# Designing a minibinder against a DUF4411 family protein

The target is a DUF4411 family protein from Actinomycetes.

Target sequence: MKFTLDTNILVGLVRLYPRDIFPAMWSNIESAVAAGEACICEAILREVKRGGDELYTWAKSLEGFVCGVTEEELAVVAEIAAAHPEWVQGQLNEADPFVIAHAKAEKSTIVTEENRKGSNALGKNQKIPNVADEHGVAAIKFFDYVREQGWQF

Starting binder: LSILVRMQLKVASRRARRYRAAGLDPREGVSPAVPALIPFISDPDDRATFLRALDSGDPELRARAAQ

Predicted complex (target, then binder):
């Protein structure tokens, strides 16, 4: 099973799981990346860099972790834009449509801390889990991801 | 540049490289999704940068513009 990680997961690792206290958390993620089971979309890299130069450098150092945006994924972003033009217009400096498109193309589950909005979220008030549902893409929280991996610390 | 413009340019750069490697005209190297997304490039400087990079057909110019 493959997972696409959102920016808030990576920033959360730095803030909540310092490597000197939780080295096993970081090595477990690195092993999942090496196994081809976890990735990030390149569209989130500027957001990641704003979360810290060390985090950015770490993400780029992991072979196969940062995935390039493809033509298939750009087509999915266009579908999202057609269905949610106000949301995409408000997301021009955010990677969210690309995260969904990447997970759809990879048939992966999104890992994000974004909360699902009510079933009738409209306009610019969409969230990743809501739009992902429309594309058959599951979205789970970080602890659901850790639990699914069977990691214990 | 917006993330939408940068990602379109990266895709266009990669497509142009594939076309050139195959002996095809790299100016034909734009994704079919681009026309649907152009209306979302509202900043005129971003739009001009984007269109100039596409018109060149040069994958390296497209890649540098995406930065």

All structures and changes in binding described here were computed, not measured.

## Variant 1

Q8M/A36R was predicted to stabilize the complex. Binder Met8 lay against target Leu74 as glutamine had, offering it a more hydrophobic partner. Where Ala36 had only grazed target Ala78, the longer Arg36 rested against it. Either substitution may have helped, and both were carried into the running best.

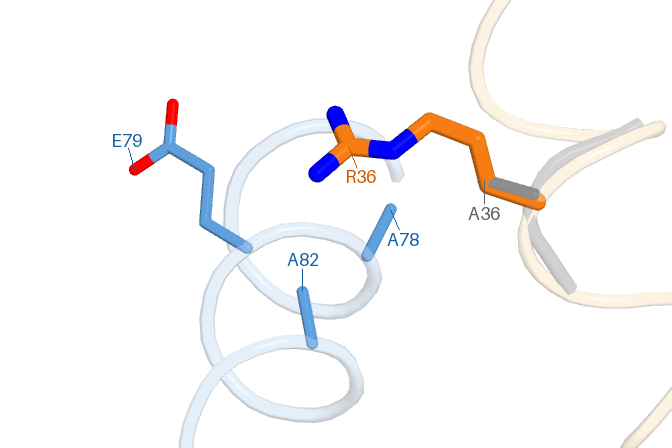
A36R near target Ala78, Glu79 and Ala82, with the old side chain gray, the new one orange and target residues blue. Only one of the repeated predictions is pictured each time, with dashes for its possible hydrogen bonds; the text goes by what most predictions agree on, which may be fewer bonds.

## Variant 2

S2W/R6Q/M7Y/A33F was much less likely to bind, by the model, and could not be placed reliably. Previously, binder Ser2 had touched target Leu92, Arg6 had met Arg46, Met7 had nestled among Glu42, Ala43, Val69 and Phe98, and Ala33 had touched Leu74. The new aromatic rings may have crowded these sites.

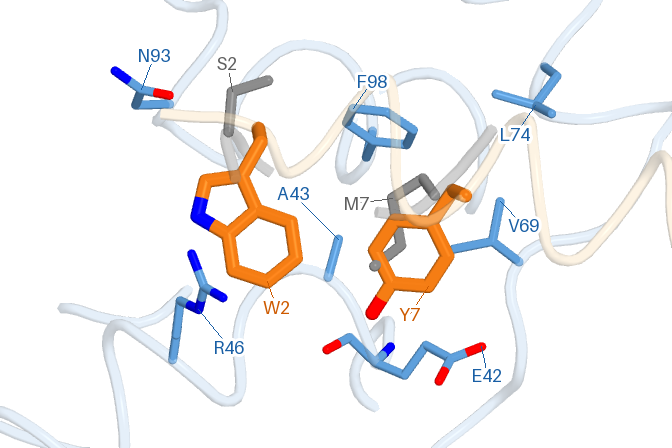
M7Y and S2W with target Glu42, Ala43, Val69, Asn93 and Phe98.

## Variant 3

K10R/V11A/R36E/F40E was predicted to be very harmful, leaving the binder's position uncertain. Binder Val11 had covered target Val69, Thr70, Glu71 and Leu74, while Phe40 had covered Ala81, Pro85 and Val88. Shrinking one and charging the other plausibly sacrificed nonpolar burial, although the other substitutions may have contributed.

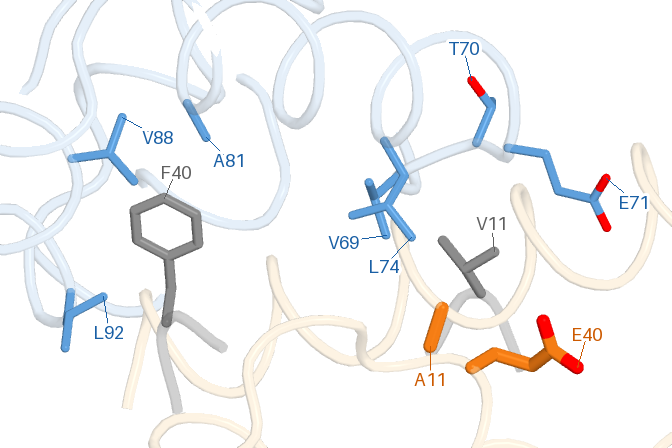
F40E and V11A, laid onto the earlier pose, with target Val69, Leu74, Ala81 and Val88.

## Variant 4

Predicted binding was sharply reduced by S2Y/I3Y/R6W. Binder Tyr2 still touched target Leu92, and Trp6 removed a positive charge beside target Arg46. Binder Tyr3 formed hydrogen bonds to target Arg50 and the Glu47 backbone, but lost isoleucine's contacts with Ala43 and Phe98. That nonpolar fit may have mattered more than the new bonds.

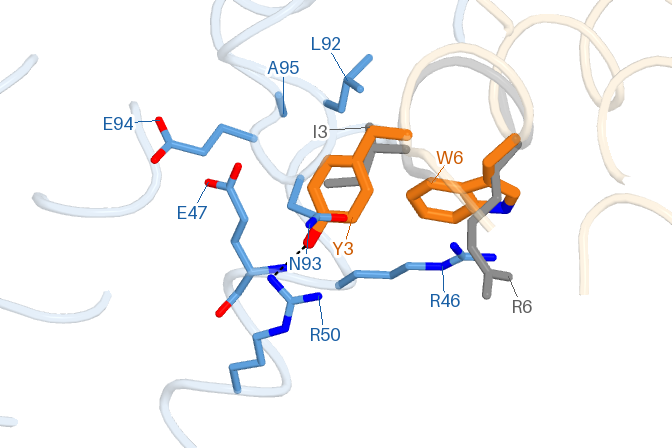
I3Y and R6W with target Arg46, Glu47, Arg50 and Asn93.

## Variant 5

Y19W/F40Y/A65L was predicted to bind more tightly and became the running best. Binder Tyr40 kept phenylalanine's contacts with target Ala81 and Pro85, left Val88, and gained a hydrogen bond to the Ala81 backbone. Positions 19 and 65 made no lasting target contact. Tyrosine offered a plausible explanation, but was not tested alone.

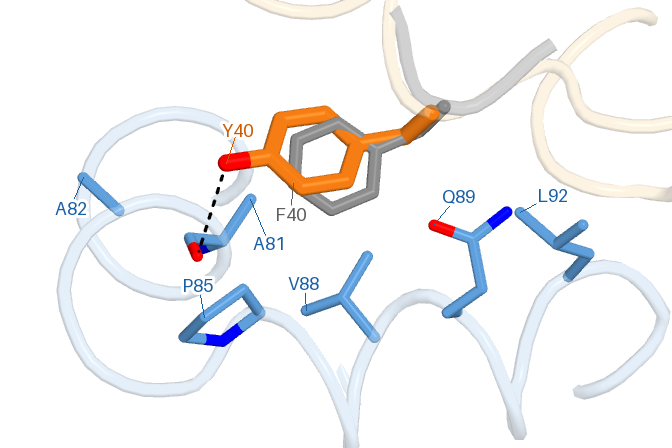
F40Y with target Ala81, Pro85, Val88 and Gln89.

## Variant 6

L24R/P35I/F50L/R62M was predicted to be helpful, and all four substitutions joined the running best. None of these positions consistently touched the target, before or after. Elsewhere, binder Ser31 gained a hydrogen bond to target Glu71, while Tyr40 lost its bond to Ala81. The contacts did not clearly explain the gain, which may have arisen within the binder's fold.

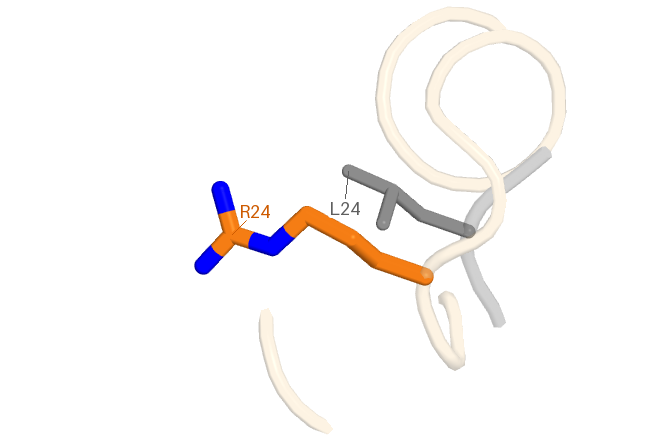
L24R, with no target residue close enough to be drawn.

## Variant 7

K10F/S31H/Y40V left predicted binding about unchanged, so the running best stood. Binder Phe10 lost lysine's salt bridge to target Glu42, and His31 touched Glu71 without serine's hydrogen bond. Binder Val40 gave up the ring's contacts with target Ala81 and Pro85, while its backbone bonded to Gln89. The lost interactions appeared dispensable in this combination.

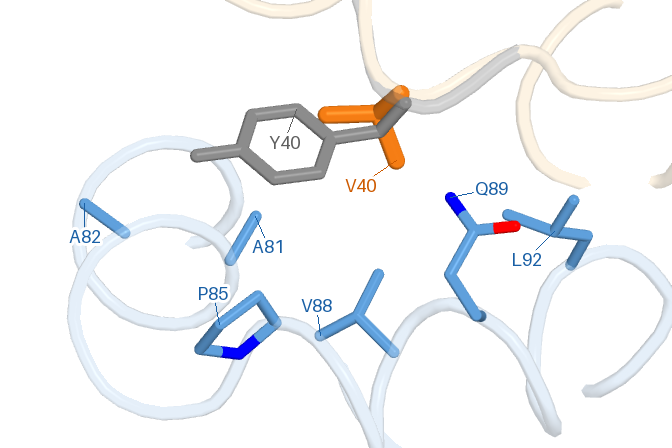
Y40V with target Ala81, Pro85 and Gln89.

## Variant 8

K10N/A33T/S42M was predicted to destabilize the complex. Binder Asn10 traded the salt bridge with target Glu42 for a hydrogen bond, Thr33 kept alanine's contacts with Leu74 and Ala75, and Met42 reached Gln89. Binder Ile3 lost its backbone hydrogen bonds to target Leu92 and Asn93, but no single cause was clear.

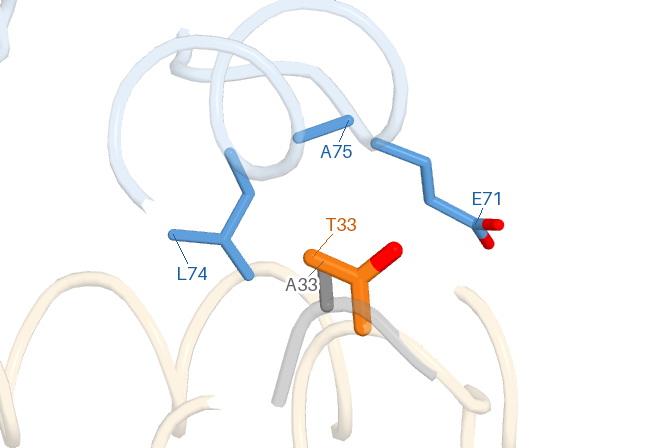
A33T with target Glu71, Leu74 and Ala75.

## Variant 9

M8R/W19Y/R24L/M62R was predicted to bind far more weakly. Binder Arg8 bonded to the backbone of target Val69 but placed a charge against Leu74, where methionine had been. The binder shifted, and its Ile3 left target Ala43 and Glu47. The charge may have been costly, though the other substitutions also restored starting residues away from the interface.

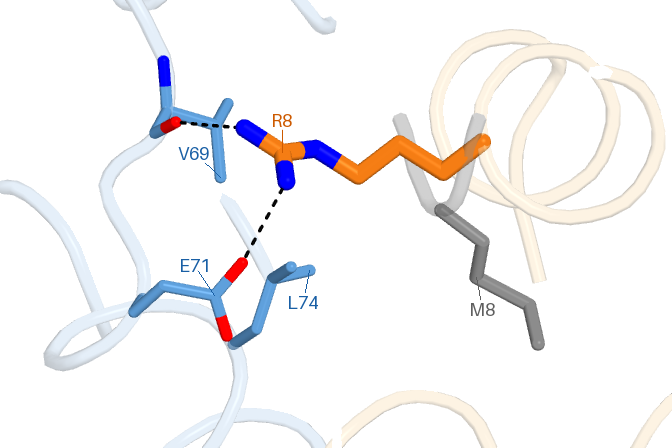
M8R with target Val69, Glu71 and Leu74.

## Variant 10

With M8V/R36L/P39Y, predicted binding fell steeply. Binder Val8 and Leu36 only brushed target Leu74 and Ala78, respectively, where longer side chains had made firm contact. Binder Tyr39 lost proline's faint contact with target Gln89. Hydrophobic character was apparently not enough without the reach to use it.

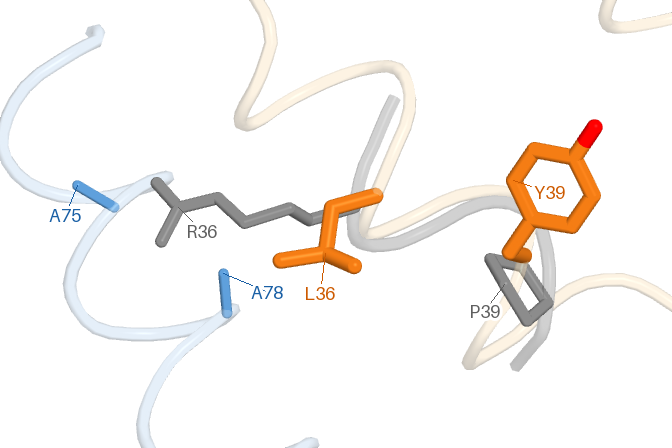
R36L and P39Y with target Ala75 and Ala78.

## Variant 11

M7Q/K10E was predicted to be harmless, without displacing the running best. Binder Gln7 kept methionine's contacts with target Ala43, Val69 and Phe98 and added a hydrogen bond to Arg46. Binder Glu10 faced the like charge of target Glu42 but formed a salt bridge with Arg46. These gains may have offset the lost bridge to Glu42 and the loss of binder Ile3's backbone bonds.

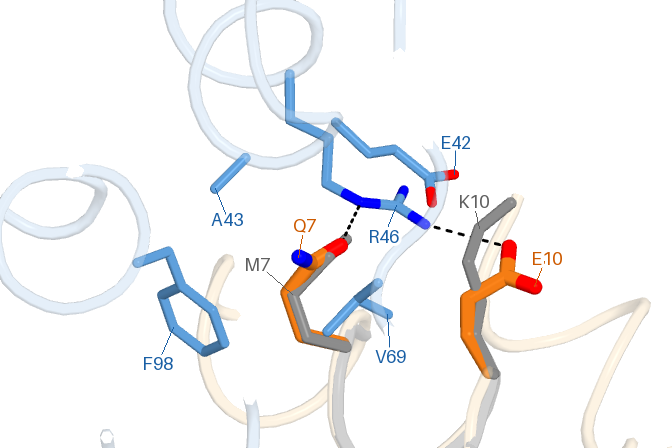
M7Q and K10E with target Glu42, Ala43, Arg46, Val69 and Phe98.

## Variant 12

K10F/S31A/P32L/Y40K was predicted to destabilize the complex severely. Binder Phe10 again lacked the salt bridge to target Glu42, Ala31 and Leu32 lost touch with Glu71, and Lys40 kept Ala81 but left Pro85 and Gln89. Since K10F had been tolerated in variant 7, the other substitutions were likelier causes.

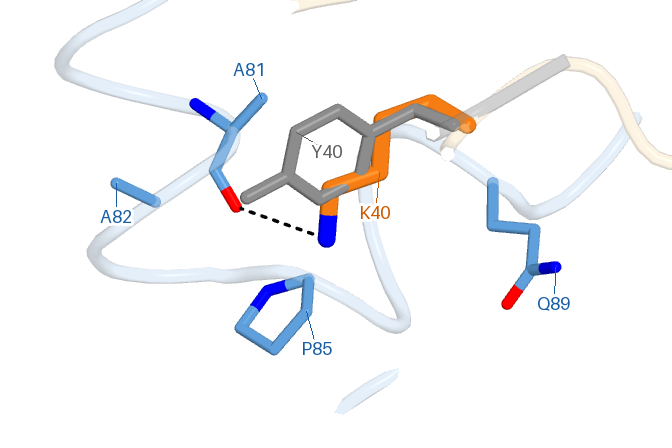
Y40K with target Ala81, Pro85 and Gln89.

## Variant 13

By the model, I3Q/S31R/S42W/A66D was far less likely to bind. Binder Gln3 bonded to the backbone of target Ala43 but lost isoleucine's packing against Ala43, Arg46 and Glu47. Binder Arg31 left target Glu71, Trp42 reached Gln89, and Asp66 lost a faint contact with Arg46. As in variant 4, hydrogen bonding may have been a poor exchange for isoleucine's fit.

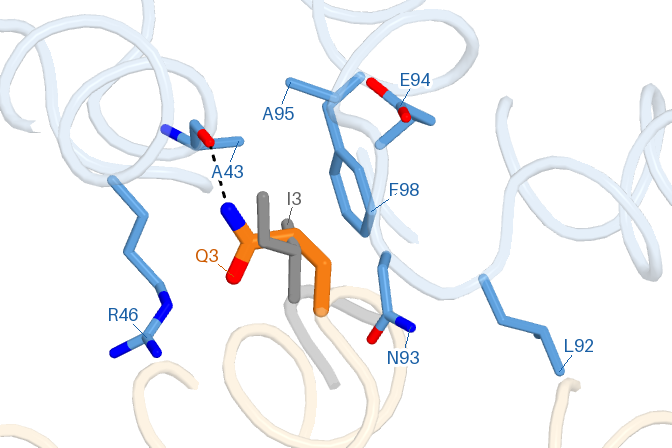
I3Q with target Ala43, Arg46, Leu92, Asn93 and Glu94.

## Variant 14

I3Q/M7L/M8K/A33F greatly reduced predicted binding, and the model found no trustworthy arrangement. Binder Ile3 and Met7 had flanked target Ala43, while Met8 and Ala33 had met Leu74. Added polarity at positions 3 and 8, or altered shape at 7 and 33, could have disrupted that packing.

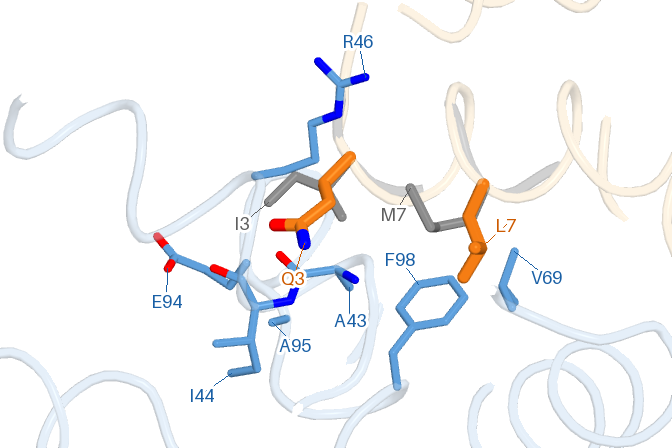
I3Q and M7L, laid onto the earlier pose, with target Ala43, Arg46, Val69 and Phe98.

## Variant 15

I3N/V11K/L37K was predicted to be highly harmful, with no dependable placement of the binder. Besides losing Ile3, it put lysines where binder Val11 and Leu37 had covered target Val69, Leu74, Val77 and Ala78. Burying charges against this hydrophobic surface would probably be costly.

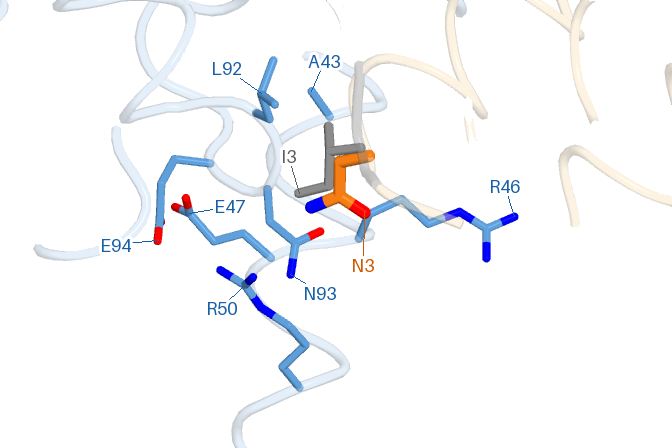
I3N, laid onto the earlier pose, with target Ala43, Arg46, Glu47 and Asn93.

## Variant 16

Predicted binding was essentially unchanged by R14I/P32N/Y40M, which was not kept. Binder Ile14 lost arginine's hydrogen bond to the backbone of target Val69, and Asn32 lost proline's slight contact with Glu71. Binder Met40 preserved tyrosine's contacts and added target Val88, suggesting that a flexible nonpolar chain could replace the ring.

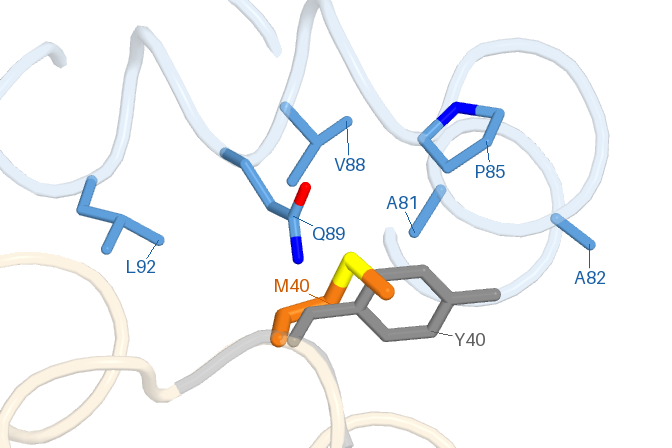
Y40M with target Ala81, Pro85, Val88 and Gln89.

## Variant 17

R36E/D55E was predicted to be harmless but no improvement, leaving the running best in place. Binder Glu36 rested against target Ala78 as arginine had, and position 55 stayed off the interface. Reach seemed more important than charge at position 36, and R36E alone was unlikely to explain variant 3.

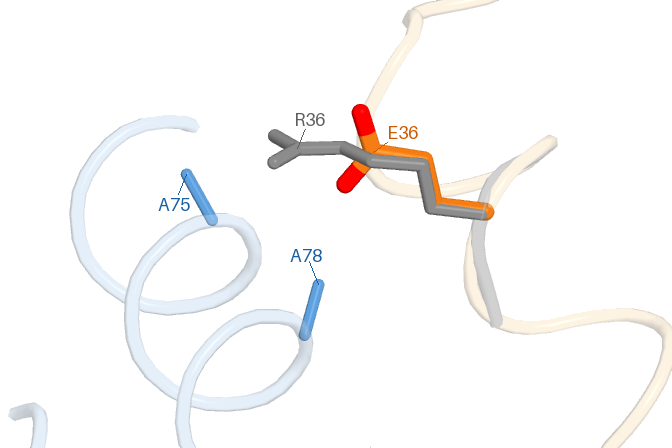
R36E with target Ala75 and Ala78.

## The best design and what the target wants

The best design was variant 6, carrying Q8M/Y19W/L24R/P35I/A36R/F40Y/F50L/R62M/A65L. It was predicted to bind far more tightly than the starting binder, and its interface was modelled with confidence.

Final binder: LSILVRMMLKVASRRARRWRAAGRDPREGVSPAVIRLIPYISDPDDRATLLRALDSGDPELMARLAQ

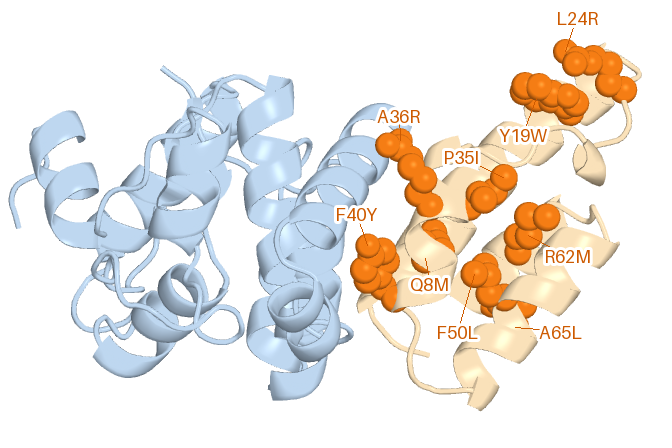
The final complex, with the target pale blue, the binder pale orange and side chains that differ from the start as orange spheres.

The predictions favored an interface carried by the binder's first two helices, although grouped substitutions left individual preferences tentative. Binder position 3 favored isoleucine against target Ala43, Arg46, Glu47, Asn93 and Glu94, and every variant replacing it fared much worse. Position 7 accepted methionine, or glutamine alongside Glu10, against target Val69 and Phe98. Target Leu74 and its neighbors favored nonpolar cover from binder Met8, Val11 and Leu37, with a small residue at 33.

The edges were more permissive. Binder position 36 accepted arginine or glutamate reaching target Ala78, and position 40 accepted tyrosine, methionine or valine. The salt bridge from binder Lys10 to target Glu42 was replaceable, while those from binder Arg15 and Arg18 to target Glu71 were present in the best design but never tested directly.

Overall, the predictions favored preserving close nonpolar packing and avoiding charges at binder positions 8, 11, 37 and 40, smaller side chains at 8 and 11, and aromatic rings at 3, 7 and 33.